The target, the N-terminus of Rnk from Vibrio: MPKSITITTVDYQHISSLLDNMPTLTEDMTQLEDEINRAEIVSPHEIKNNIVTMNSTVSFKFTDEDDVIEKILVYPHQVNSNQHISILAPIGMALLGLKIGQSIDWALPNGKRKTIQIIDVIYQPETSIP

The starting binder, a nanobody: QVQLQESGGGLVQAGGSLRLSCAASGSTGNIDAYGWYRQAPGKQREFVAISTRKRTGYAGSVKGRFTISRDNAKNTVYLQMNSLEPEDTAVYYCNVIQNGAEYWGQGTQVTVSA

Computed backbone of the complex, before any changes:
Amino acid sequence: MPKSITITTVDYQHISSLLDNMPTLTEDMTQLEDEINRAEIVSPHEIKNNIVTMNSTVSFKFTDEDDVIEKILVYPHQVNSNQHISILAPIGMALLGLKIGQSIDWALPNGKRKTIQIIDVIYQPETSIP
Amino acid sequence: QVQLQESGGGLVQAGGSLRLSCAASGSTGNIDAYGWYRQAPGKQREFVAISTRKRTGYAGSVKGRFTISRDNAKNTVYLQMNSLEPEDTAVYYCNVIQNGAEYWGQGTQVTVSA
């Protein structure tokens, strides 16, 4: 099933610009492109605080594992530590626009599949918008 | 600061068409996207359409009836609204995304009569 996500107008614009500047798209980037083309688009003031947006701090887990992972979803130029996941990394692409409690299948490089579940959106930048 | 001026609103019968325009002036460098929103009486402002440099996106309620387009030479965005319904009655607002921030116009009234 294709992922159906909600994204802000600002994130839609930035991700679109990022993809449009790529000379070629990988298969994963093409999937991200398809996701944003079908996404529900809302203003930053309208997005629910339980949705993963760009620059959100997200906790998630692989459902066959006990460990909860915490990362900040960022654009590629913002990556400066192992706490960051780039939107262009496969796991970053999978996280965008999911809500707390939502699960999605994720294909590992070795061909095995895992399920990612969003545990919490610890920080969402849009929450601080007046 | 960029300044936005909407025009083209008015009264139209159901099934009719209108074309809205929004002209950007002032500090118009690096406009990354144009958008249209609307606010009906007693309701919150809702997204209608967005045009980035290469892509367009629409709210589900207007997909197939409304078309956003832009003329970069004139710094102008348009909203072609076809098959209008009374539920489309609202004040329509233009916005731009410029350097990561949103800027808004003053709005133009669209009224669709039965």
């Amino acid at each position: 099933m294709p992922k159906s996500i909600t994204i802000t107008t600002v994130d839609y614009q930035h991700i679109s610009s990022l993809l449009d500047n790529m000379p070629t798209l990988t298969e994963d980037m093409t999937q991200l492109e398809d996701e944003i083309n079908r996404a529900e688009i809302v203003s930053p003031h309208e997005i629910k605080n339980n949705i993963v947006t760009m620059n959100s701090t997200v906790s998630f887990k692989f459902t066959d594992e006990d460990d909860v992972i915490e990362k900040i979803l960022v654009y590629p130029h913002q990556v400066n530590s192992n706490q960051h996941i780039s939107i262009l990394a496969p796991i970053g692409m999978a996280l965008l626009g999911l809500k707390i409690g939502q699960s999605i299948d994720w294909a590992l490089p070795n061909g095995k599949r895992k399920t990612i579940q969003i545990i919490d959106v610890i920080y969402q930048p849009e929450t601080s918008i007046p | 600061q960029v300044q936005l001026q909407e025009s083209g609103g008015g009264l139209v019968q159901a099934g009719g068409s209108l074309r809205l325009s929004c002209a950007a002036s002032g500090s118009t460098g690096n406009i990354d996207a144009y958008g249209w929103y609307r606010q009906a009486p007693g309701k919150q402002r809702e997204f209608v359409a967005i045009s980035t440099r290469k892509r367009t996106g629409y709210a589900g309620s207007v997909k197939g009836r409304f078309t956003i387009s832009r003329d970069n030479a004139k710094n102008t965005v348009y909203l072609q609204m076809n098959s209008l319904e009374p539920e489309d009655t609202a004040v329509y607002y233009c916005n731009v995304i410029q350097n990561g921030a949103e800027y808004w116009g003053q709005g133009t009234q669209v009224t669709v009569s039965a």

The site was built around target helix residues Tyr12, Gln13, Ser16 and Asp20, with Glu33 and Asn37 nearby, and so offered an aromatic ring, polar side chains and two negative charges. The binder's CDR2 loop lay against this surface, while its framework touched target Thr9, Ile41 and Ser43. Residues are numbered sequentially along each chain, not by an antibody scheme.

All structures and effects on binding were computed with a structure prediction model, and none was measured. Each mutant was made from the baseline, the best design up to that point, and compared with it.

## Mutant 1: position 53

The first replacement was binder Arg53 to Gln, at a CDR2 position that made no consistent contact with the target. The binder bearing it was predicted to stick better than the starting design, and it became the baseline. Gln53 made no lasting contact either, so the contacts did not explain the gain.

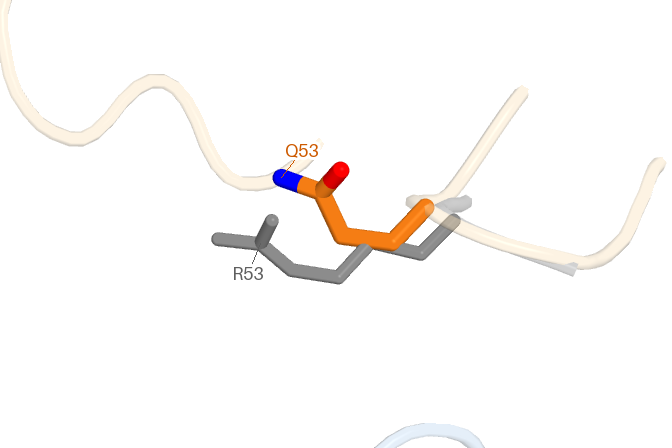
Arg53 to Gln, with the old side chain gray and the new one orange; target residues, blue in the close-ups, are too distant to appear here. The close-ups each come from a single predicted structure, whose polar contacts are dashed; some don't hold up in repeat predictions, and the text doesn't count them.

## Mutant 2: positions 52 and 54

Thr52 to Val was paired with Lys54 to Arg. The threonine had rested against target Tyr12 and Gln13, and the lysine against Asp20. The pair yielded a binder expected to grip less firmly, and it was dropped.

Val52 added a contact with target Ser16 and Arg54 formed a salt bridge with Asp20, but contacts elsewhere with target Ser43 and Val10 disappeared. Removing a hydroxyl beside polar residues may have been costly, although neither replacement was tested alone.

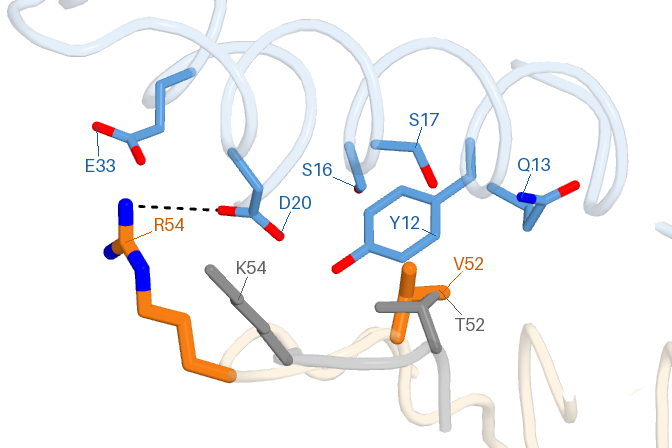
Thr52 to Val and Lys54 to Arg, with target Tyr12, Gln13, Ser16 and Asp20.

## Mutant 3: positions 54, 55 and 100

This mutant combined Lys54 to Arg, Arg55 to Asn and, in CDR3, Gly100 to Asp. Lys54 had touched target Asp20, Arg55 had formed salt bridges with Asp20 and Glu33, and Gly100 had grazed His14. The modelled interface was plausibly more stable, and all three replacements entered the baseline.

The binder shifted on the target. Arg54 took over both salt bridges, while Asn55 hydrogen-bonded to target Ser16, Glu33 and Asn37. Binder Thr52 gained a hydrogen bond to target Ser16, and binder Tyr37 lost one to Thr9. The loop seemed to profit from a division of labor, with one residue pairing charges and its neighbor satisfying polar groups.

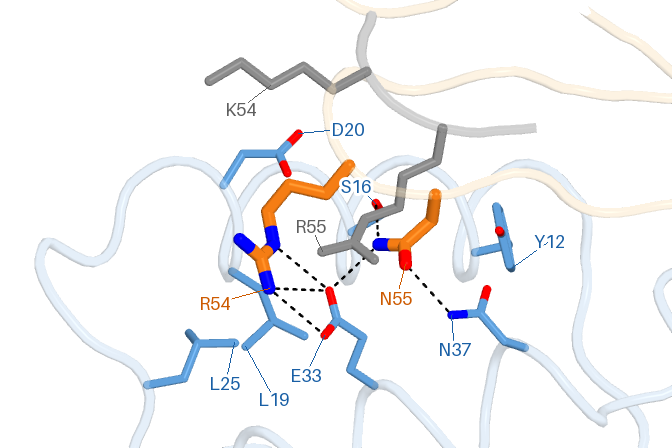
Arg55 to Asn and Lys54 to Arg, with target Ser16, Asp20, Glu33 and Asn37.

## Mutant 4: positions 52, 57 and 97

The replacements were Thr52 to Val, Gly57 to Ala and Ile97 to Leu. Thr52 had hydrogen-bonded to target Ser16 and the Gly57 backbone to Tyr12, while Ile97 had leaned on Gln13. Per the model, the set probably impaired recognition severely. The binder could not be placed reliably, leaving no new contacts to read. The lost hydroxyl at 52 and the added methyl at 57 were both possible causes.

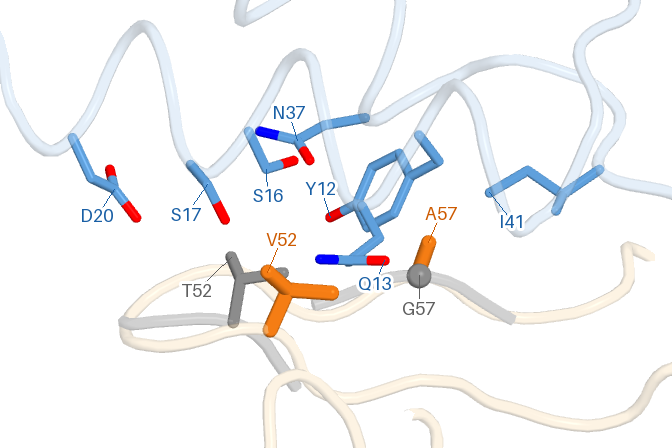
Thr52 to Val and Gly57 to Ala, with target Tyr12, Gln13, Ser16 and Ile41.

## Mutant 5: position 57

Gly57 to Met was made alone, at the residue whose backbone had bonded to target Tyr12. Predicted affinity decreased sharply, and no dependable binding arrangement emerged. Glycine fits tight spaces and adopts backbone angles that other residues resist, so a side chain here probably crowded the site or distorted the loop.

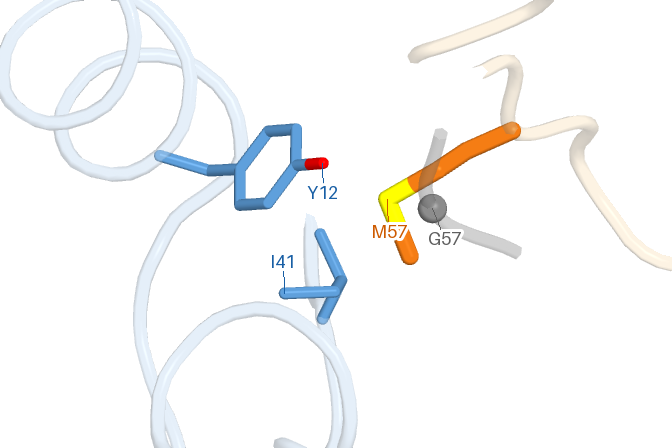
Gly57 to Met, with target Tyr12 and Ile41.

## Mutant 6: positions 54, 56 and 58

Arg54 to Gly came with Thr56 to Leu and Tyr58 to Arg. Arg54 had paired with target Asp20 and Glu33, the Thr56 backbone had bonded to Tyr12, and Tyr58 had brushed Ile41. The computed effect on binding was strongly detrimental, and the binder's position became uncertain. Losing both salt bridges was a likely contributor, though the other replacements could have shared the blame.

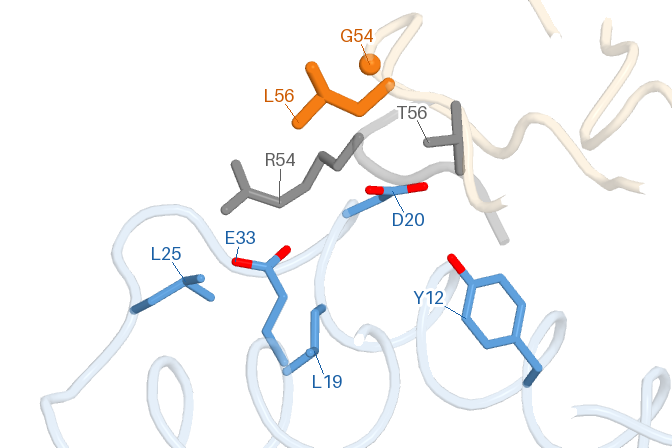
Arg54 to Gly and Thr56 to Leu, overlaid on the baseline's pose, with target Tyr12, Asp20 and Glu33.

## Mutant 7: positions 53 and 54

Here Gln53 to Tyr accompanied Arg54 to His. Gln53 had only just reached target Asp20, whereas Arg54 had engaged both Asp20 and Glu33. This binder was predicted to stick far worse than the baseline, with no trustworthy placement. Histidine is shorter than arginine and mostly uncharged, so it was probably a poor partner for the two carboxylates.

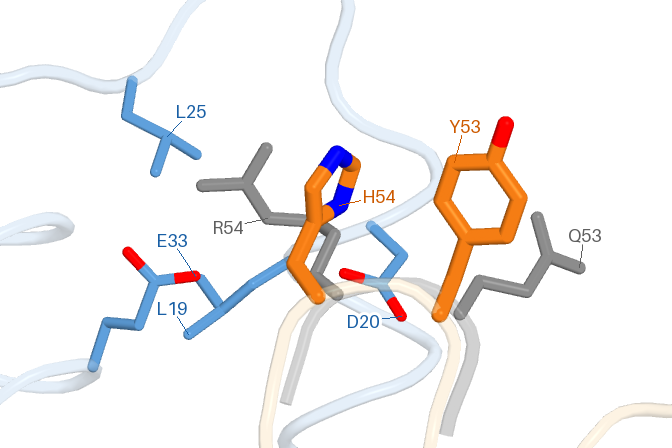
Arg54 to His and Gln53 to Tyr, with target Leu19, Asp20, Leu25 and Glu33.

## Mutant 8: positions 55 and 57

Asn55 to Asp was joined by Gly57 to His. Asn55 had hydrogen-bonded to target Ser16, Glu33 and Asn37, and the Gly57 backbone to Tyr12. The resulting binder was expected to grip much less firmly, and its contacts could not be established. Asp55 would have set a negative charge beside target Glu33, but mutant 5 suggested that losing the glycine could have been enough.

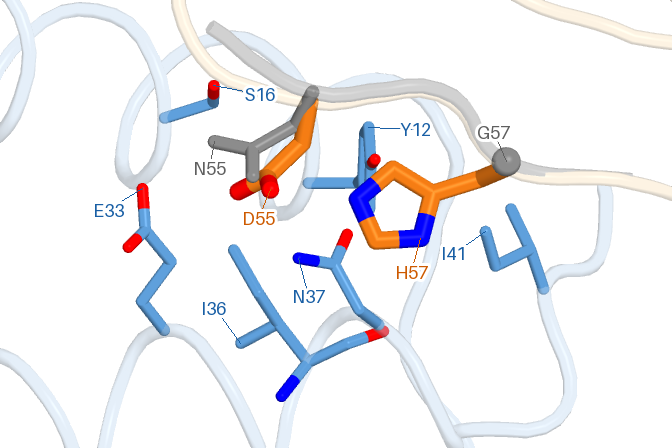
Asn55 to Asp and Gly57 to His, overlaid on the baseline's pose, with target Tyr12, Ser16, Glu33 and Asn37.

## Mutant 9: positions 54 and 55

Arg54 to Lys and Asn55 to Arg restored two starting residues. Arg54 had bridged target Asp20 and Glu33, and Asn55 had bonded to Ser16, Glu33 and Asn37. The modelled interface was plausibly less stable.

The binder shifted, Arg55 reclaimed the salt bridges, and Lys54 merely touched target Asp20. Some starting contacts returned, but apparently did not make up for the hydrogen bonds lost at binder positions 55 and 52.

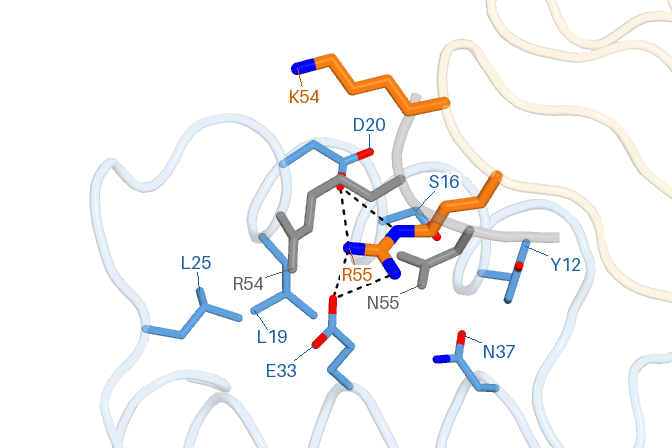
Asn55 to Arg and Arg54 to Lys, with target Ser16, Asp20, Glu33 and Asn37.

## Mutant 10: position 55

Asn55 to Arg was then made alone, removing the amide that had bonded to target Ser16, Glu33 and Asn37. According to the model, it probably impaired recognition. Arg55 formed salt bridges with target Asp20 and Glu33, yet the amide's hydrogen bonds vanished, as did the one from binder Thr52 to target Ser16. With Arg54 present, a compact polar residue appeared to suit position 55 better than a second positive charge.

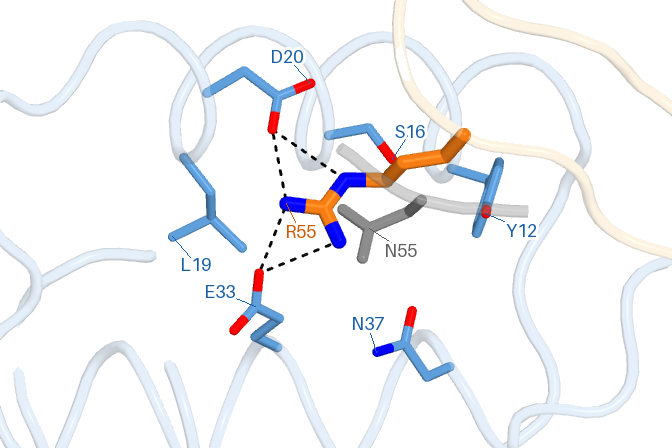
Asn55 to Arg, with target Ser16, Asp20, Glu33 and Asn37.

## Mutant 11: positions 56 and 97

Thr56 to Asn was combined with Ile97 to Val. Thr56 had bonded through its backbone to target Tyr12, and Ile97 had rested on Gln13. The predicted interface was plausibly more stable, and both replacements were carried into a new baseline.

Asn56 kept the backbone bond, while Val97 scarcely reached target Gln13. Binder Thr52 and Asn55 now lay against target Tyr12, and Arg54 against Leu19, although some hydrogen bonds were lost, including that from Asn55 to target Asn37. Closer seating of CDR2 may have explained the gain, which could not be assigned to either replacement.

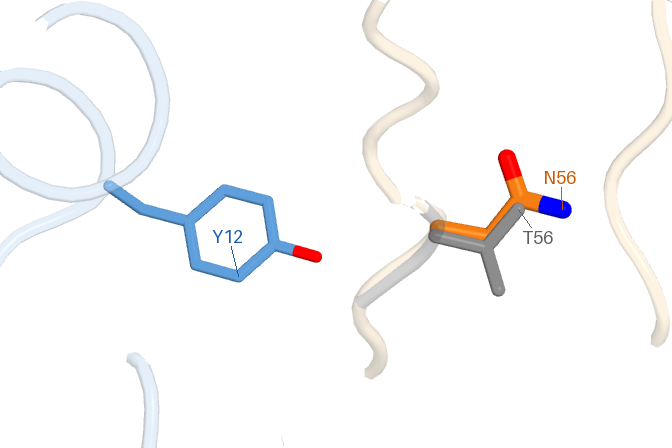
Thr56 to Asn, with target Tyr12.

## Mutant 12: positions 55, 58 and 59

The replacements were Asn55 to Asp, Tyr58 to Trp and Ala59 to Val. Asn55 had hydrogen-bonded to target Ser16 and Glu33, and the other two had skimmed Ile41. The predicted effect on binding was highly detrimental, and no reliable complex resulted. Unlike asparagine, a charged aspartate side chain cannot donate a hydrogen bond and would likely have repelled target Glu33. Added bulk at 58 and 59 may also have mattered.

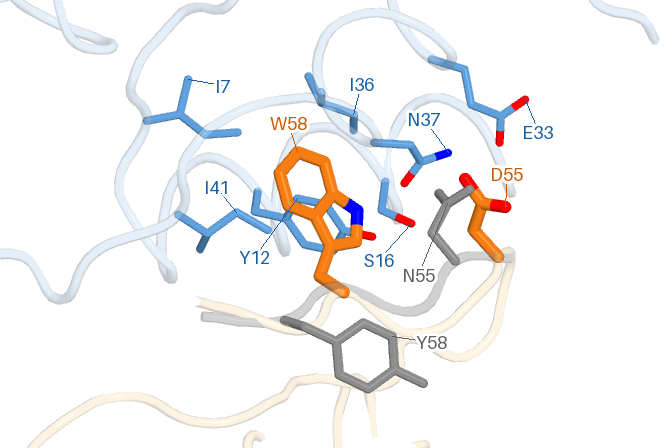
Asn55 to Asp and Tyr58 to Trp, overlaid on the baseline's pose, with target Ser16, Glu33, Asn37 and Ile41.

## Mutant 13: positions 32, 54 and 58

Asp32 to Leu, in CDR1, came with Arg54 to Phe and Tyr58 to His. Asp32 and Tyr58 had made glancing contact with target Gln13 and Ile41, respectively. Arg54 had lain along target Leu19, Asp20 and Leu25 and paired with Glu33. This binder was predicted to stick far worse, and its orientation was unresolved. Phenylalanine might have suited the leucines, but offered the acids no countercharge.

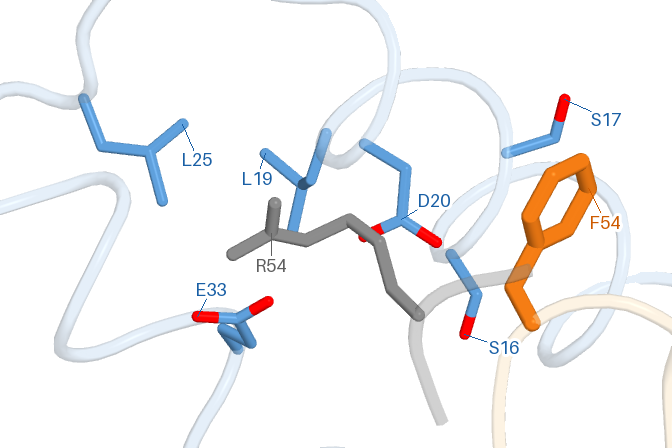
Arg54 to Phe, with target Leu19, Asp20, Leu25 and Glu33.

## Mutant 14: position 58

Tyr58 to Phe removed the hydroxyl from a ring that had only brushed target Ile41. It yielded a binder expected to grip about as firmly, and the baseline kept its tyrosine. Phe58 made the same faint contact, suggesting that the hydroxyl contributed little.

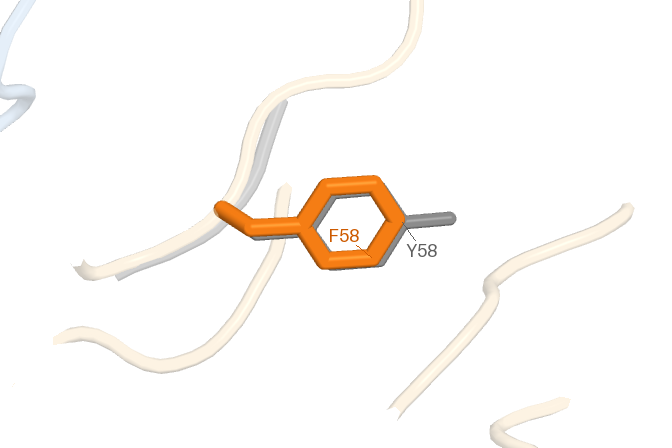
Tyr58 to Phe, with no target residue near enough to be drawn.

## Mutant 15: position 54

Arg54 to Glu reversed the charge of the residue that had touched target Asp20 and formed a salt bridge with Glu33. The modelled interface was plausibly far less stable, and the binder had no well-defined position. As a lone replacement, this gave the clearest evidence that position 54 mattered, most likely because a carboxylate there faced two others.

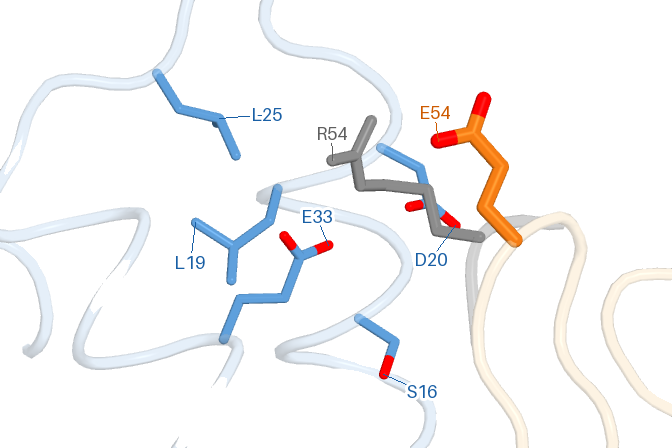
Arg54 to Glu, with target Leu19, Asp20, Leu25 and Glu33.

## Mutant 16: positions 52, 54 and 57

This mutant carried Thr52 to Ile, Arg54 to Ser and Gly57 to Phe. The old residues had made polar interactions with target Ser16, Glu33 and Tyr12, respectively. In the model, recognition was probably greatly impaired, and no contacts could be trusted. A hydroxyl, a positive charge and the glycine had gone together, so any of them could have been responsible.

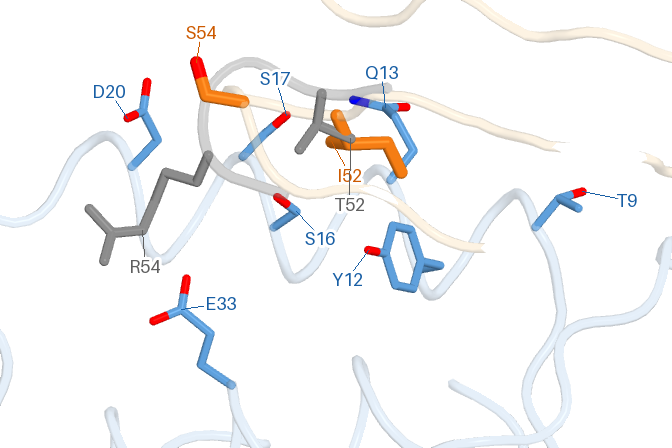
Thr52 to Ile and Arg54 to Ser, overlaid on the baseline's pose, with target Tyr12, Ser16, Asp20 and Glu33.

## Mutant 17: positions 50 and 56

Ile50 to Leu was paired with Asn56 to Phe. Both old residues had met target Tyr12, Ile50 by packing and Asn56 by a backbone hydrogen bond. The mutant's predicted affinity decreased.

Both contacts survived, Leu50 also reached target Gln13, and binder Gln53 and Arg54 gained backbone hydrogen bonds to Asp20. However, the packing on target Tyr12 and Leu19 gained in mutant 11 was lost, hinting that this snug fit was worth more than the added bonds.

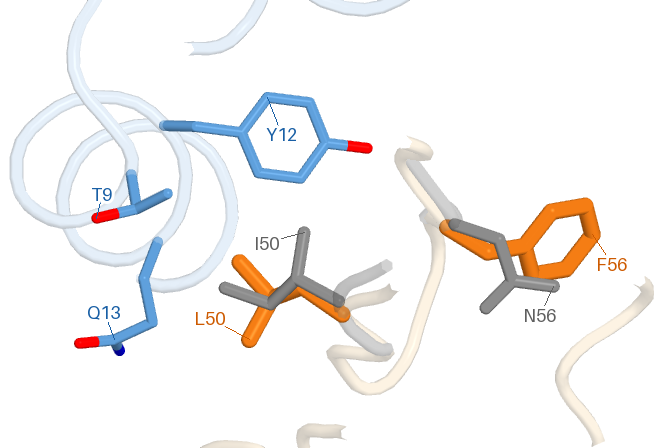
Ile50 to Leu and Asn56 to Phe, with target Thr9, Tyr12 and Gln13.

## Mutant 18: positions 53, 54 and 55

The replacements were Gln53 to Arg, Arg54 to Leu and Asn55 to Thr. Gln53 had grazed target Asp20, Arg54 had paired with Glu33, and Asn55 had bonded to Ser16 and Glu33. The computed effect on binding was strongly detrimental.

Arg53 still hardly reached target Asp20. Leu54 touched target Ser16 and Glu33, and Thr55 hydrogen-bonded to Tyr12 and Asn37. Target Glu33 had thus lost both polar partners, a likely cost on top of undoing mutant 1.

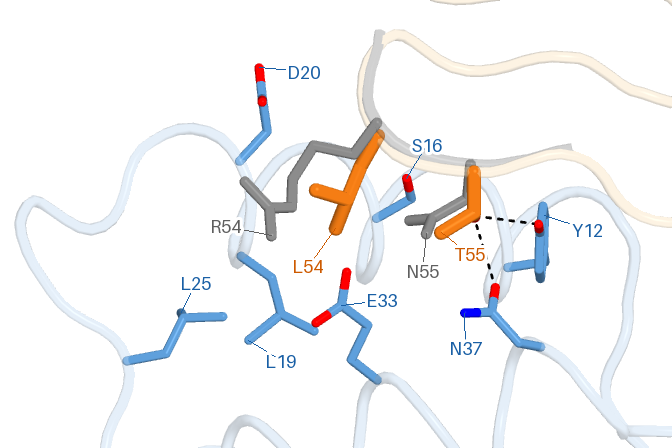
Asn55 to Thr and Arg54 to Leu, with target Tyr12, Ser16, Glu33 and Asn37.

## The resulting design and its lessons

The best design was mutant 11, predicted to bind far better than the start and modelled with a confident interface. It carried Arg53 to Gln, Lys54 to Arg, Arg55 to Asn, Thr56 to Asn, Ile97 to Val and Gly100 to Asp.

Its sequence: QVQLQESGGGLVQAGGSLRLSCAASGSTGNIDAYGWYRQAPGKQREFVAISTQRNNGYAGSVKGRFTISRDNAKNTVYLQMNSLEPEDTAVYYCNVVQNDAEYWGQGTQVTVSA

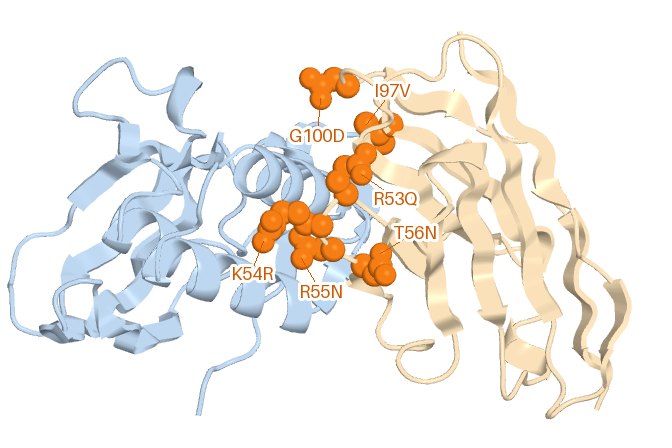
The whole final complex, with the target pale blue, the binder pale orange and side chains that differ from the start as orange spheres.

CDR2 carried most of this interface. Outside it, binder Phe47 rested on target Thr9 and Ile41, and binder Asp100 hydrogen-bonded to target His14. Binder Glu46 lay near the target's own Glu46, a possible repulsion that went untested.

The predictions favored a long, positive side chain at binder position 54, where arginine reached target Asp20 and Glu33 while lying against Leu19 and Leu25. Beside it they favored neutral asparagine at 55, bonding to target Ser16 and Glu33, and at 53 they preferred glutamine to arginine. Target Tyr12 was best served by glycine at 57 and, on evidence from combined replacements only, by Ile50, Asn56 and Thr52, which also hydrogen-bonded to target Ser16. The hydroxyl of binder Tyr58 appeared dispensable. The predictions argued most directly against an acid at 54, a second arginine at 55 and a side chain at 57, and every combination with an uncharged residue at 54 or aspartate at 55 also fared far worse.